Biochemist: How does an antibody grip a surface that mixes charged side chains with small nonpolar patches? That is the problem posed by this site on the antibiotic biosynthesis monooxygenase from an unclassified Microbacterium.

Target sequence: MTPLSLTVGATVIWVQLRVRPAEEARFRAAAATLAERSLAEEVGCLQYDVVSLDEASCRYSIYEVYADEAALAAHRAAPHYAEWEAMAPSFFEEGGASIRIGVRMVPPSV

Starting antibody Fv: VH: QVQLVQSGAEVKKPGASVKVSCKASGYTFTDFDLNWVRQAPGQGLEWMGLIIPFSGKTNYAQKLQGRVTMTTDTSTSTAYMELRSLRSDDTAVYYCAREDHIIYSLYWGQGTLVTVSS VL: DIQMTQSPSSLSASVGDRVTITCKASQNVYIRFGWYQQKPGKAPKRLIYSAKYLSSGVPSRFSGSGSGTEFTLTISNLQPEDFATYYCQQSSSTSITFGQGTKLEIK

Modelled complex:
Amino acid sequence: MTPLSLTVGATVIWVQLRVRPAEEARFRAAAATLAERSLAEEVGCLQYDVVSLDEASCRYSIYEVYADEAALAAHRAAPHYAEWEAMAPSFFEEGGASIRIGVRMVPPSV
Amino acid sequence: QVQLVQSGAEVKKPGASVKVSCKASGYTFTDFDLNWVRQAPGQGLEWMGLIIPFSGKTNYAQKLQGRVTMTTDTSTSTAYMELRSLRSDDTAVYYCAREDHIIYSLYWGQGTLVTVSS
Amino acid sequence: DIQMTQSPSSLSASVGDRVTITCKASQNVYIRFGWYQQKPGKAPKRLIYSAKYLSSGVPSRFSGSGSGTEFTLTISNLQPEDFATYYCQQSSSTSITFGQGTKLEIK
């Protein structure tokens, strides 16, 4: 039996972000809180990586894995997501965030 | 800058079909959902559905299910909305609109008037 | 579907007035909400995004507030160009719904 974190068919979200330089410290703190609470409080949140791509240009990526679409819906309804949402428009310029959603085809090795 | 440029006005007879195009520029086409919204003369805004260009996945308004098809051509950054079996109450201005998932708002095309008359 | 109910459906006001328009959602939409202005023959123009943030180029006499199920658009010091129809919009579900519109007319 495959562990939950290795499930084929998991819902994947890949986010690319351009953060306003003046908001970068606030963004890092908020993103860290969102990641920590998602992993700790959501049984269906399998992975949540916040990645700095280029410190000079304030570019980041977020890679998120949920057990299924219902787990993703639960994430977007969670109190910690609502707290993130209240701040998120201030972190980015228009068009500064893009999201792709997919299905994991090849699980990570154990 | 983001631009959504739609095809020109059309006049159709009842029972025909119409296909409206929406060419996007100024952003990565596959990164944002495209919505279609229509407005009959003197009426409010009615959401018709959306397409996710990255996957081709669609979600249609229930009242239009079976009559509408939304597609994209990612090589030309163009979305299409086809409405079949036209009726006179399909006379409306048809808009494409790009949705931004972070700021929860729409950027609108200029609109396409479709007139259905016998 | 999430129902969006605007009030009032129409109102008359004079230049210089302060007006408010409210929008009530049938379910919690958080801040996944916007306000649009539409003049005859034109596409809707975005005024407010994420419940309270002004779009670029929108005068500061416009303001938005609210979260959850109740939202308000306030226009202070009303100008001749502000006479239009206003729509609220939610994006909380996989579908988008609009309020029925509020027509603001000059007295």

Structural biologist: Burying a charge is costly unless it finds a partner, while nonpolar patches need a close fit. Every structure and binding effect here comes from prediction, not laboratory measurement. Numbering is sequential along each chain, and residues without a heavy-chain or light-chain label are the target's. The template is the best design so far.

Biochemist: Does changing heavy-chain aspartate 31 to alanine, in CDR-H1, make a better binder?

Structural biologist: No, a worse one, by prediction. The aspartate forms a salt bridge with Arg100 on a target strand. Alanine cannot pair with that charge, which may be why the variant has no reliable pose.

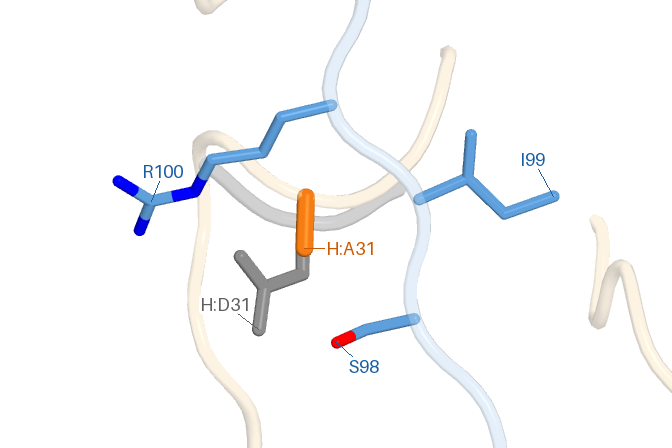
Heavy-chain aspartate 31 to alanine, overlaid near target Arg100, with the old side chain gray, the new one orange and the target blue. These views use one predicted model apiece and draw its polar contacts as dashes; the text counts only contacts that most of the models share.

Biochemist: With heavy-chain tyrosine 104 to asparagine in CDR-H3 and light-chain arginine 32 to valine in CDR-L1, is binding predicted to be stronger?

Structural biologist: No, it appears weaker. Both original residues lie against the target's helical Glu85: the tyrosine hydrogen-bonds to it, and the arginine forms a salt bridge while also bonding to the Arg76 backbone. The shorter replacements give no convincing complex, though I cannot divide the blame.

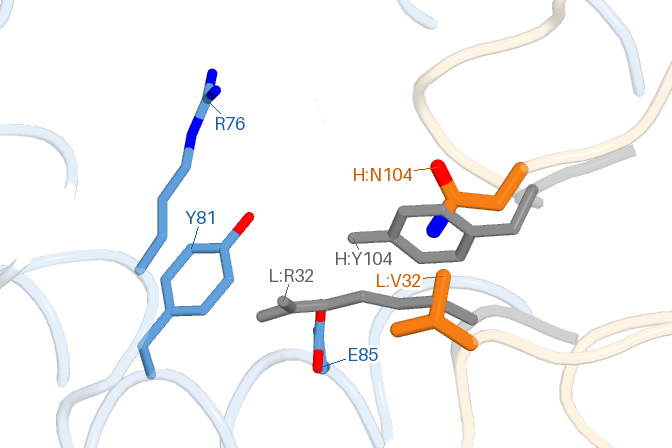
Heavy-chain tyrosine 104 to asparagine and light-chain arginine 32 to valine, overlaid near target Arg76, Tyr81 and Glu85.

Biochemist: Does light-chain tyrosine 53 to phenylalanine, in CDR-L2, tend to improve or spoil binding?

Structural biologist: It tends to improve predicted binding, and becomes the template. Either ring rests on the target's Pro89, so the contacts do not explain the gain. Perhaps this nonpolar spot has little use for a hydroxyl.

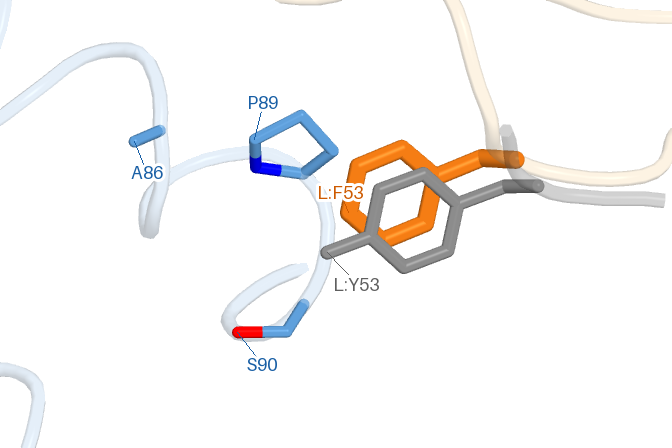
Light-chain tyrosine 53 to phenylalanine beside target Ala86, Pro89 and Ser90.

Biochemist: Take heavy-chain lysine 57 to asparagine in CDR-H2, with light-chain phenylalanine 33 to leucine in CDR-L1. Better, worse or the same?

Structural biologist: Far worse, as modelled. The lysine has a salt bridge to the target's Glu69, which asparagine cannot make. The phenylalanine has no persistent target contact but might support its loop. The variant cannot be placed confidently, and either change could be responsible.

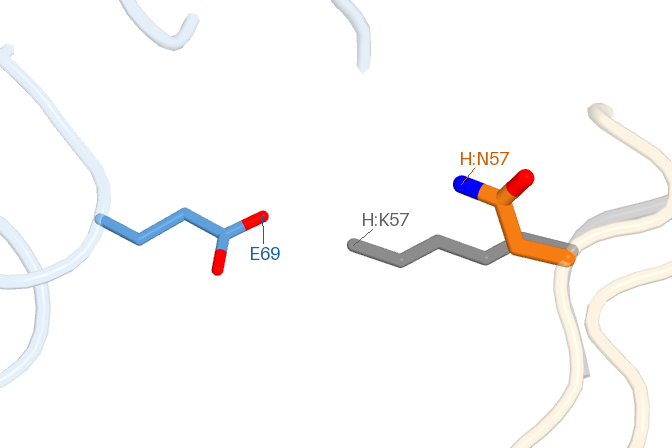
Heavy-chain lysine 57 to asparagine, overlaid near target Glu69.

Biochemist: Does heavy-chain isoleucine 52 to threonine, in CDR-H2, make a better binder?

Structural biologist: No, a worse one is predicted. Isoleucine has no regular target contact, and threonine only grazes Glu69. Heavy-chain Phe54 gains packing on Ile101 and light-chain Tyr30 on Ala82, but heavy-chain Thr30 loses its hydrogen bond to Arg100. The cost may therefore be indirect.

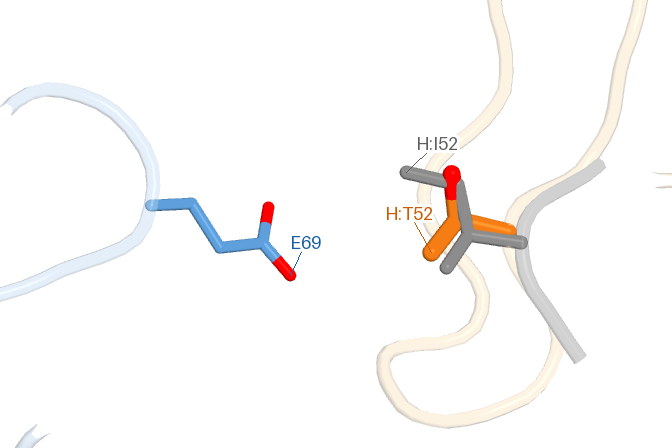
Heavy-chain isoleucine 52 to threonine near target Glu69, with the old binder overlaid on the new pose.

Biochemist: Is light-chain arginine 32 to lysine predicted to bind more strongly?

Structural biologist: No, it appears to bind far more weakly, with no dependable pose. Arginine lies against Arg76 and Glu85, bonding to the backbone of one and the carboxylate of the other. Lysine keeps the charge, but its single amino group probably cannot span both as the broad guanidinium does.

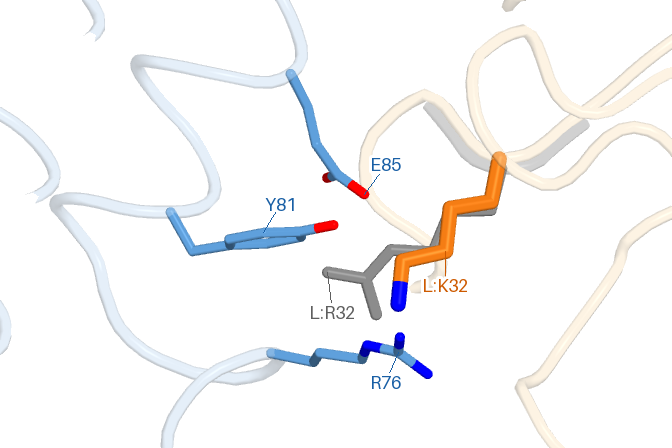
Light-chain arginine 32 to lysine, overlaid near target Arg76, Tyr81 and Glu85.

Biochemist: Do heavy-chain phenylalanine 54 to tyrosine in CDR-H2 and light-chain serine 95 to proline in CDR-L3 improve or spoil binding?

Structural biologist: Together they improve it in the prediction, and both carry forward. The tyrosine keeps the ring's contact with Arg100 and adds a hydrogen bond to the Ile101 backbone. Neither light-chain residue steadily touches the target, though proline could stiffen the loop. The gain comes despite heavy-chain Tyr104 losing a hydrogen bond to Tyr81 and light-chain Arg32 its packing on Glu85. Neither substitution can claim it alone.

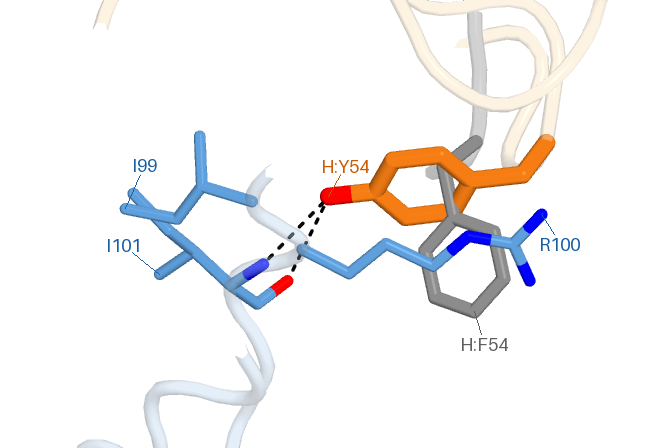
Heavy-chain phenylalanine 54 to tyrosine beside target Ile99, Arg100 and Ile101.

Biochemist: How do heavy-chain tyrosine 54 to phenylalanine and light-chain phenylalanine 53 to tyrosine together compare with the template?

Structural biologist: They are predicted to be far worse. The heavy-chain ring loses Arg100 and the Ile101 bond, moving to Gly102 and Val103. The light-chain ring stays on Pro89 and adds Ser90, while light-chain Arg32 regains packing on Glu85. Light-chain Pro95 remains, so it apparently cannot offset the two reversals.

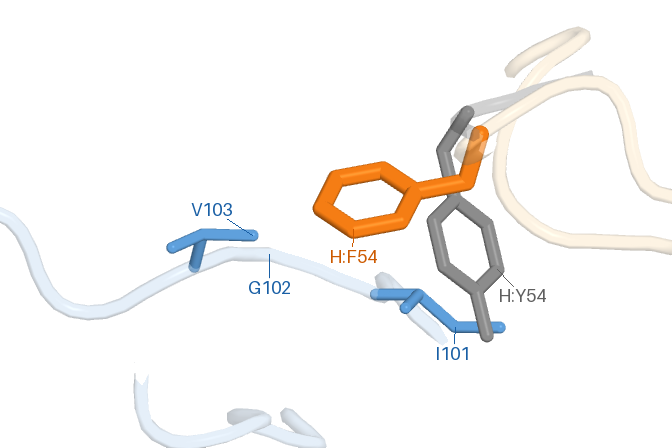
Heavy-chain tyrosine 54 to phenylalanine near target Ile101, Gly102 and Val103, with the old binder overlaid on the new pose.

Biochemist: Does heavy-chain isoleucine 102 to alanine, in CDR-H3, make a better binder?

Structural biologist: Yes, it is predicted to, and this is the new template. Isoleucine touches the target's Phe92 and Ala97, whereas alanine touches only Ala97. Less contact does not explain a gain, but a methyl group may settle against the strand more easily than a branched side chain.

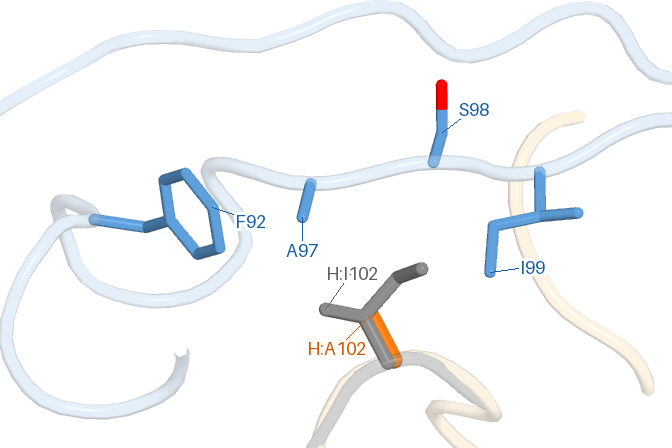
Heavy-chain isoleucine 102 to alanine near target Phe92 and Ala97.

Biochemist: Is heavy-chain lysine 57 to asparagine, on its own, predicted to strengthen binding?

Structural biologist: No, it appears comparable, so the template stands. In this background neither residue holds a target contact. That casts suspicion on light-chain Leu33 in the earlier pair, although the lysine has its salt bridge in that older template.

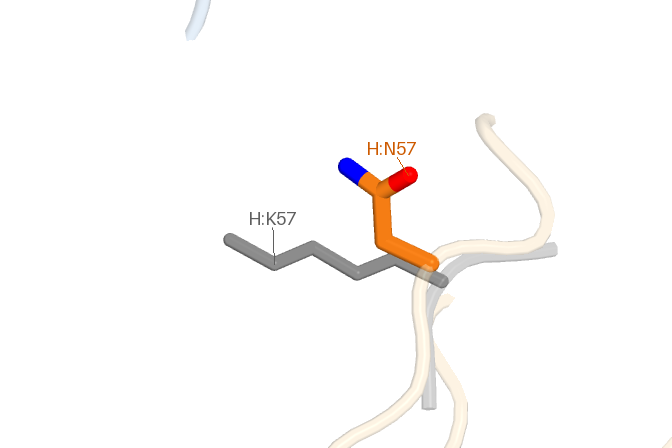
Heavy-chain lysine 57 to asparagine, with no target residue close enough to draw.

Biochemist: Combine heavy-chain isoleucine 52 to threonine, heavy-chain lysine 57 to asparagine and, in CDR-L1, light-chain isoleucine 31 to valine. Does that help or harm?

Structural biologist: It helps predicted binding, and all three enter the template. Neither heavy-chain position engages the target before or after, and valine rests on Glu85 as isoleucine does. The contacts offer no explanation. Since the threonine alone is unfavorable in an earlier template, context seems to matter, and the valine cannot simply take the credit.

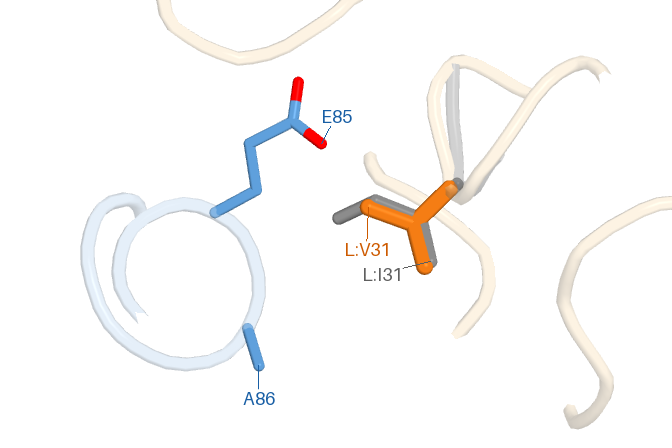
Light-chain isoleucine 31 to valine beside target Glu85 and Ala86.

Biochemist: Is light-chain tyrosine 30 to arginine, in CDR-L1, better, worse or the same?

Structural biologist: Far worse, computationally. Tyrosine covers the target's Ala77. Arginine instead lies on Ala82 and forms a salt bridge with Glu85, while light-chain Ser50 gains contact with Pro89. Glu85 already pairs with light-chain Arg32, so a second positive charge may not repay the loss of the ring.

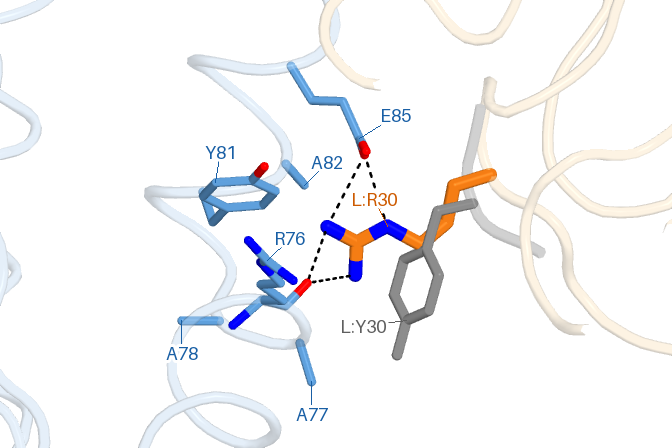
Light-chain tyrosine 30 to arginine near target Ala77, Ala82 and Glu85.

Biochemist: Do heavy-chain tyrosine 54 to lysine and heavy-chain tyrosine 104 to aspartate make a better binder?

Structural biologist: No, a much worse one is expected, and no clear pose emerges. The first tyrosine engages Arg100 and Ile101, the second Glu85. Lysine would face a positive residue and aspartate a negative one, so repulsion may compound the loss of both rings.

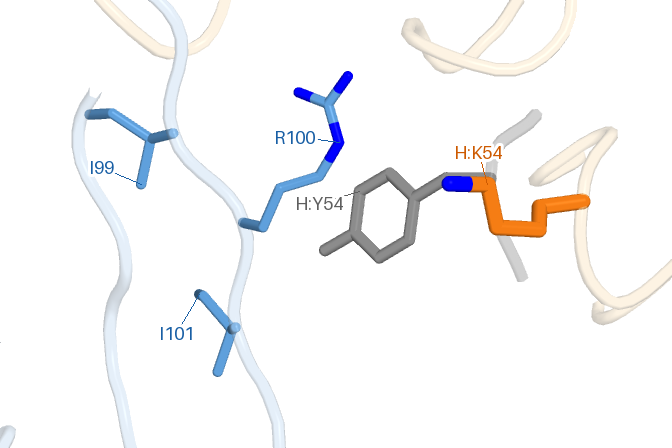
Heavy-chain tyrosine 54 to lysine near target Ile99, Arg100 and Ile101.

Biochemist: With heavy-chain tyrosine 54 to phenylalanine and heavy-chain tyrosine 104 to phenylalanine, is predicted binding stronger?

Structural biologist: No, it appears much weaker. The rings still lie on Arg100 and Glu85, but the hydrogen bonds to the Ile101 backbone and Glu85 vanish. At least one hydroxyl seems important, though this step cannot say which.

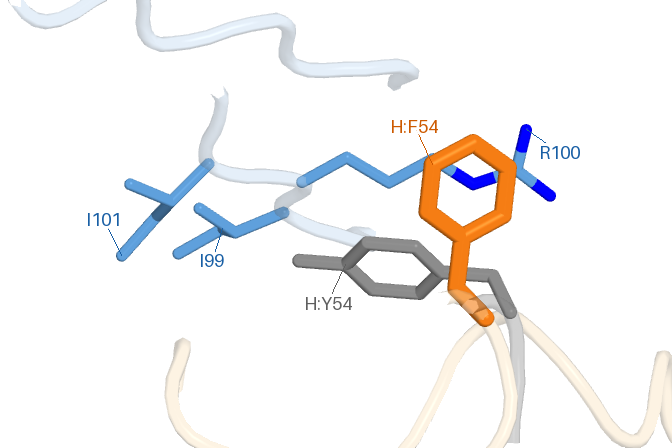
Heavy-chain tyrosine 54 to phenylalanine beside target Ile99, Arg100 and Ile101.

Biochemist: Does light-chain tyrosine 30 to tryptophan tend to improve or spoil binding?

Structural biologist: It seems to do neither in the model, and tyrosine stays. Both cover Ala77, suggesting that either aromatic face suits this small nonpolar patch.

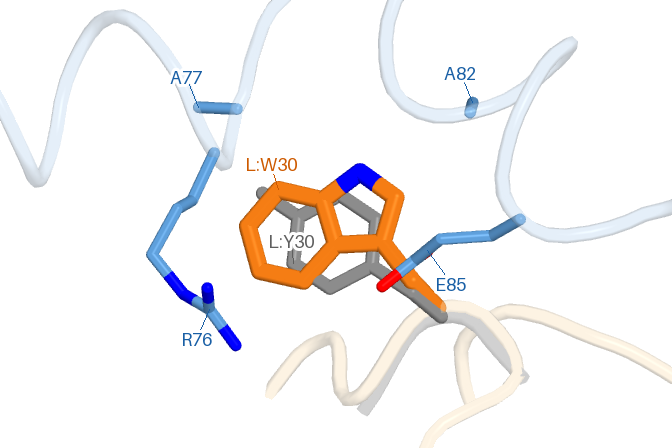
Light-chain tyrosine 30 to tryptophan near target Arg76 and Ala77.

Biochemist: How does light-chain phenylalanine 53 to leucine compare with the template?

Structural biologist: It is predicted to be worse. Phenylalanine now spans Pro89 and Ser90, whereas leucine reaches only Pro89, and light-chain Tyr49 loses its contact with that proline. A flat ring probably fits here better than a branched chain.

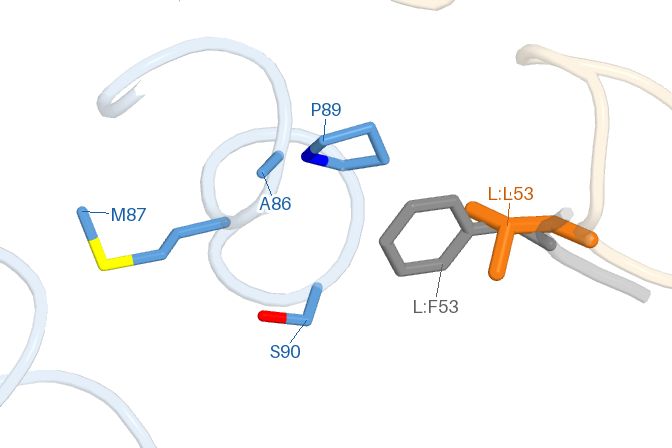
Light-chain phenylalanine 53 to leucine beside target Pro89 and Ser90.

Biochemist: Does heavy-chain tyrosine 54 to tryptophan make a better binder?

Structural biologist: No, it is predicted to be about the same, and the template is unchanged. Tryptophan gives up the backbone hydrogen bond but lies against both Arg100 and Ile101. Its larger surface may compensate, so that bond is not indispensable.

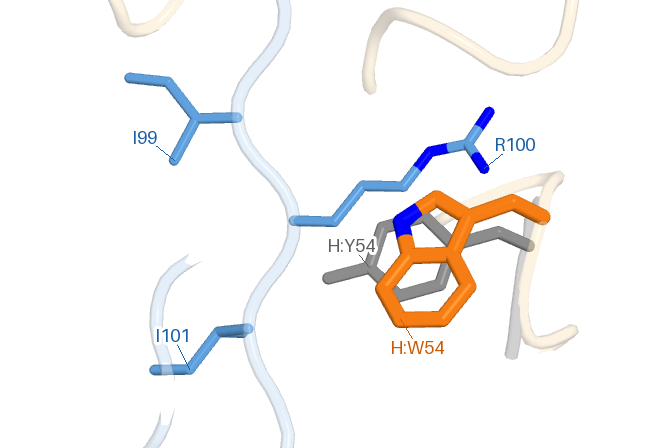
Heavy-chain tyrosine 54 to tryptophan beside target Arg100 and Ile101.

Biochemist: Is light-chain arginine 32 to tyrosine predicted to bind more strongly?

Structural biologist: No, it appears far weaker, with no trustworthy pose. Arginine sits close to the like charge of Arg76, yet bonds to its backbone and pairs with Glu85. Tyrosine would remove the repulsion but also the salt bridge, apparently a poor exchange.

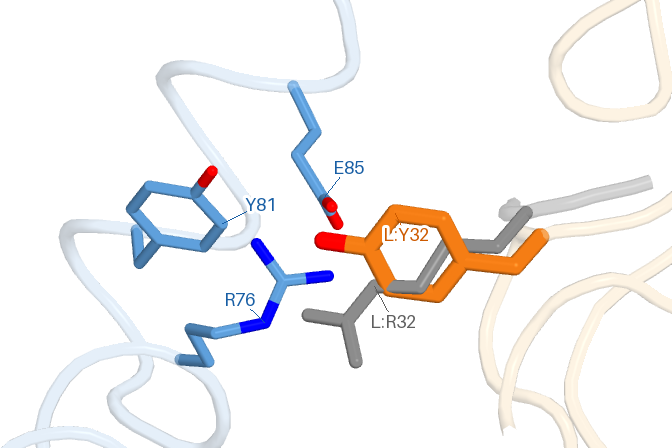
Light-chain arginine 32 to tyrosine, overlaid near target Arg76, Tyr81 and Glu85.

Biochemist: Which design is best overall?

Structural biologist: The template from the triple substitution, which is predicted to bind far better than the start and has a confidently modelled interface. It carries heavy-chain Thr52, Tyr54, Asn57 and Ala102, with light-chain Val31, Phe53 and Pro95.

Final sequence: VH: QVQLVQSGAEVKKPGASVKVSCKASGYTFTDFDLNWVRQAPGQGLEWMGLITPYSGNTNYAQKLQGRVTMTTDTSTSTAYMELRSLRSDDTAVYYCAREDHAIYSLYWGQGTLVTVSS VL: DIQMTQSPSSLSASVGDRVTITCKASQNVYVRFGWYQQKPGKAPKRLIYSAKFLSSGVPSRFSGSGSGTEFTLTISNLQPEDFATYYCQQSSSTPITFGQGTKLEIK

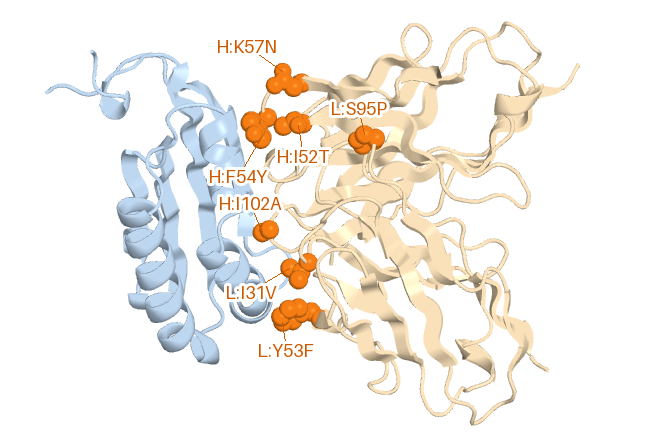
The whole final complex, with the target pale blue, the binder pale orange and side chains that differ from the start as orange spheres.

Biochemist: What does this target want from a binder?

Structural biologist: The predictions favor partners for its charges. Light-chain Arg32 bridges Glu85 and the Arg76 backbone, with heavy-chain Tyr104 also bonding to Glu85. Arg100 takes heavy-chain Asp31 and Thr30, plus tyrosine or tryptophan at heavy-chain 54. Light-chain Arg46 pairs with Glu94, though that position is never varied.

On the nonpolar patches, they favor phenylalanine at light-chain 53 over Pro89, a large aromatic at light-chain 30 over Ala77, and a small residue at heavy-chain 102 against Ala97. They argue against replacing light-chain Arg32, even with lysine, dropping the charge of heavy-chain Asp31, putting arginine at light-chain 30, or swapping heavy-chain Tyr54 and Tyr104 together for phenylalanines or for charges that match those they face.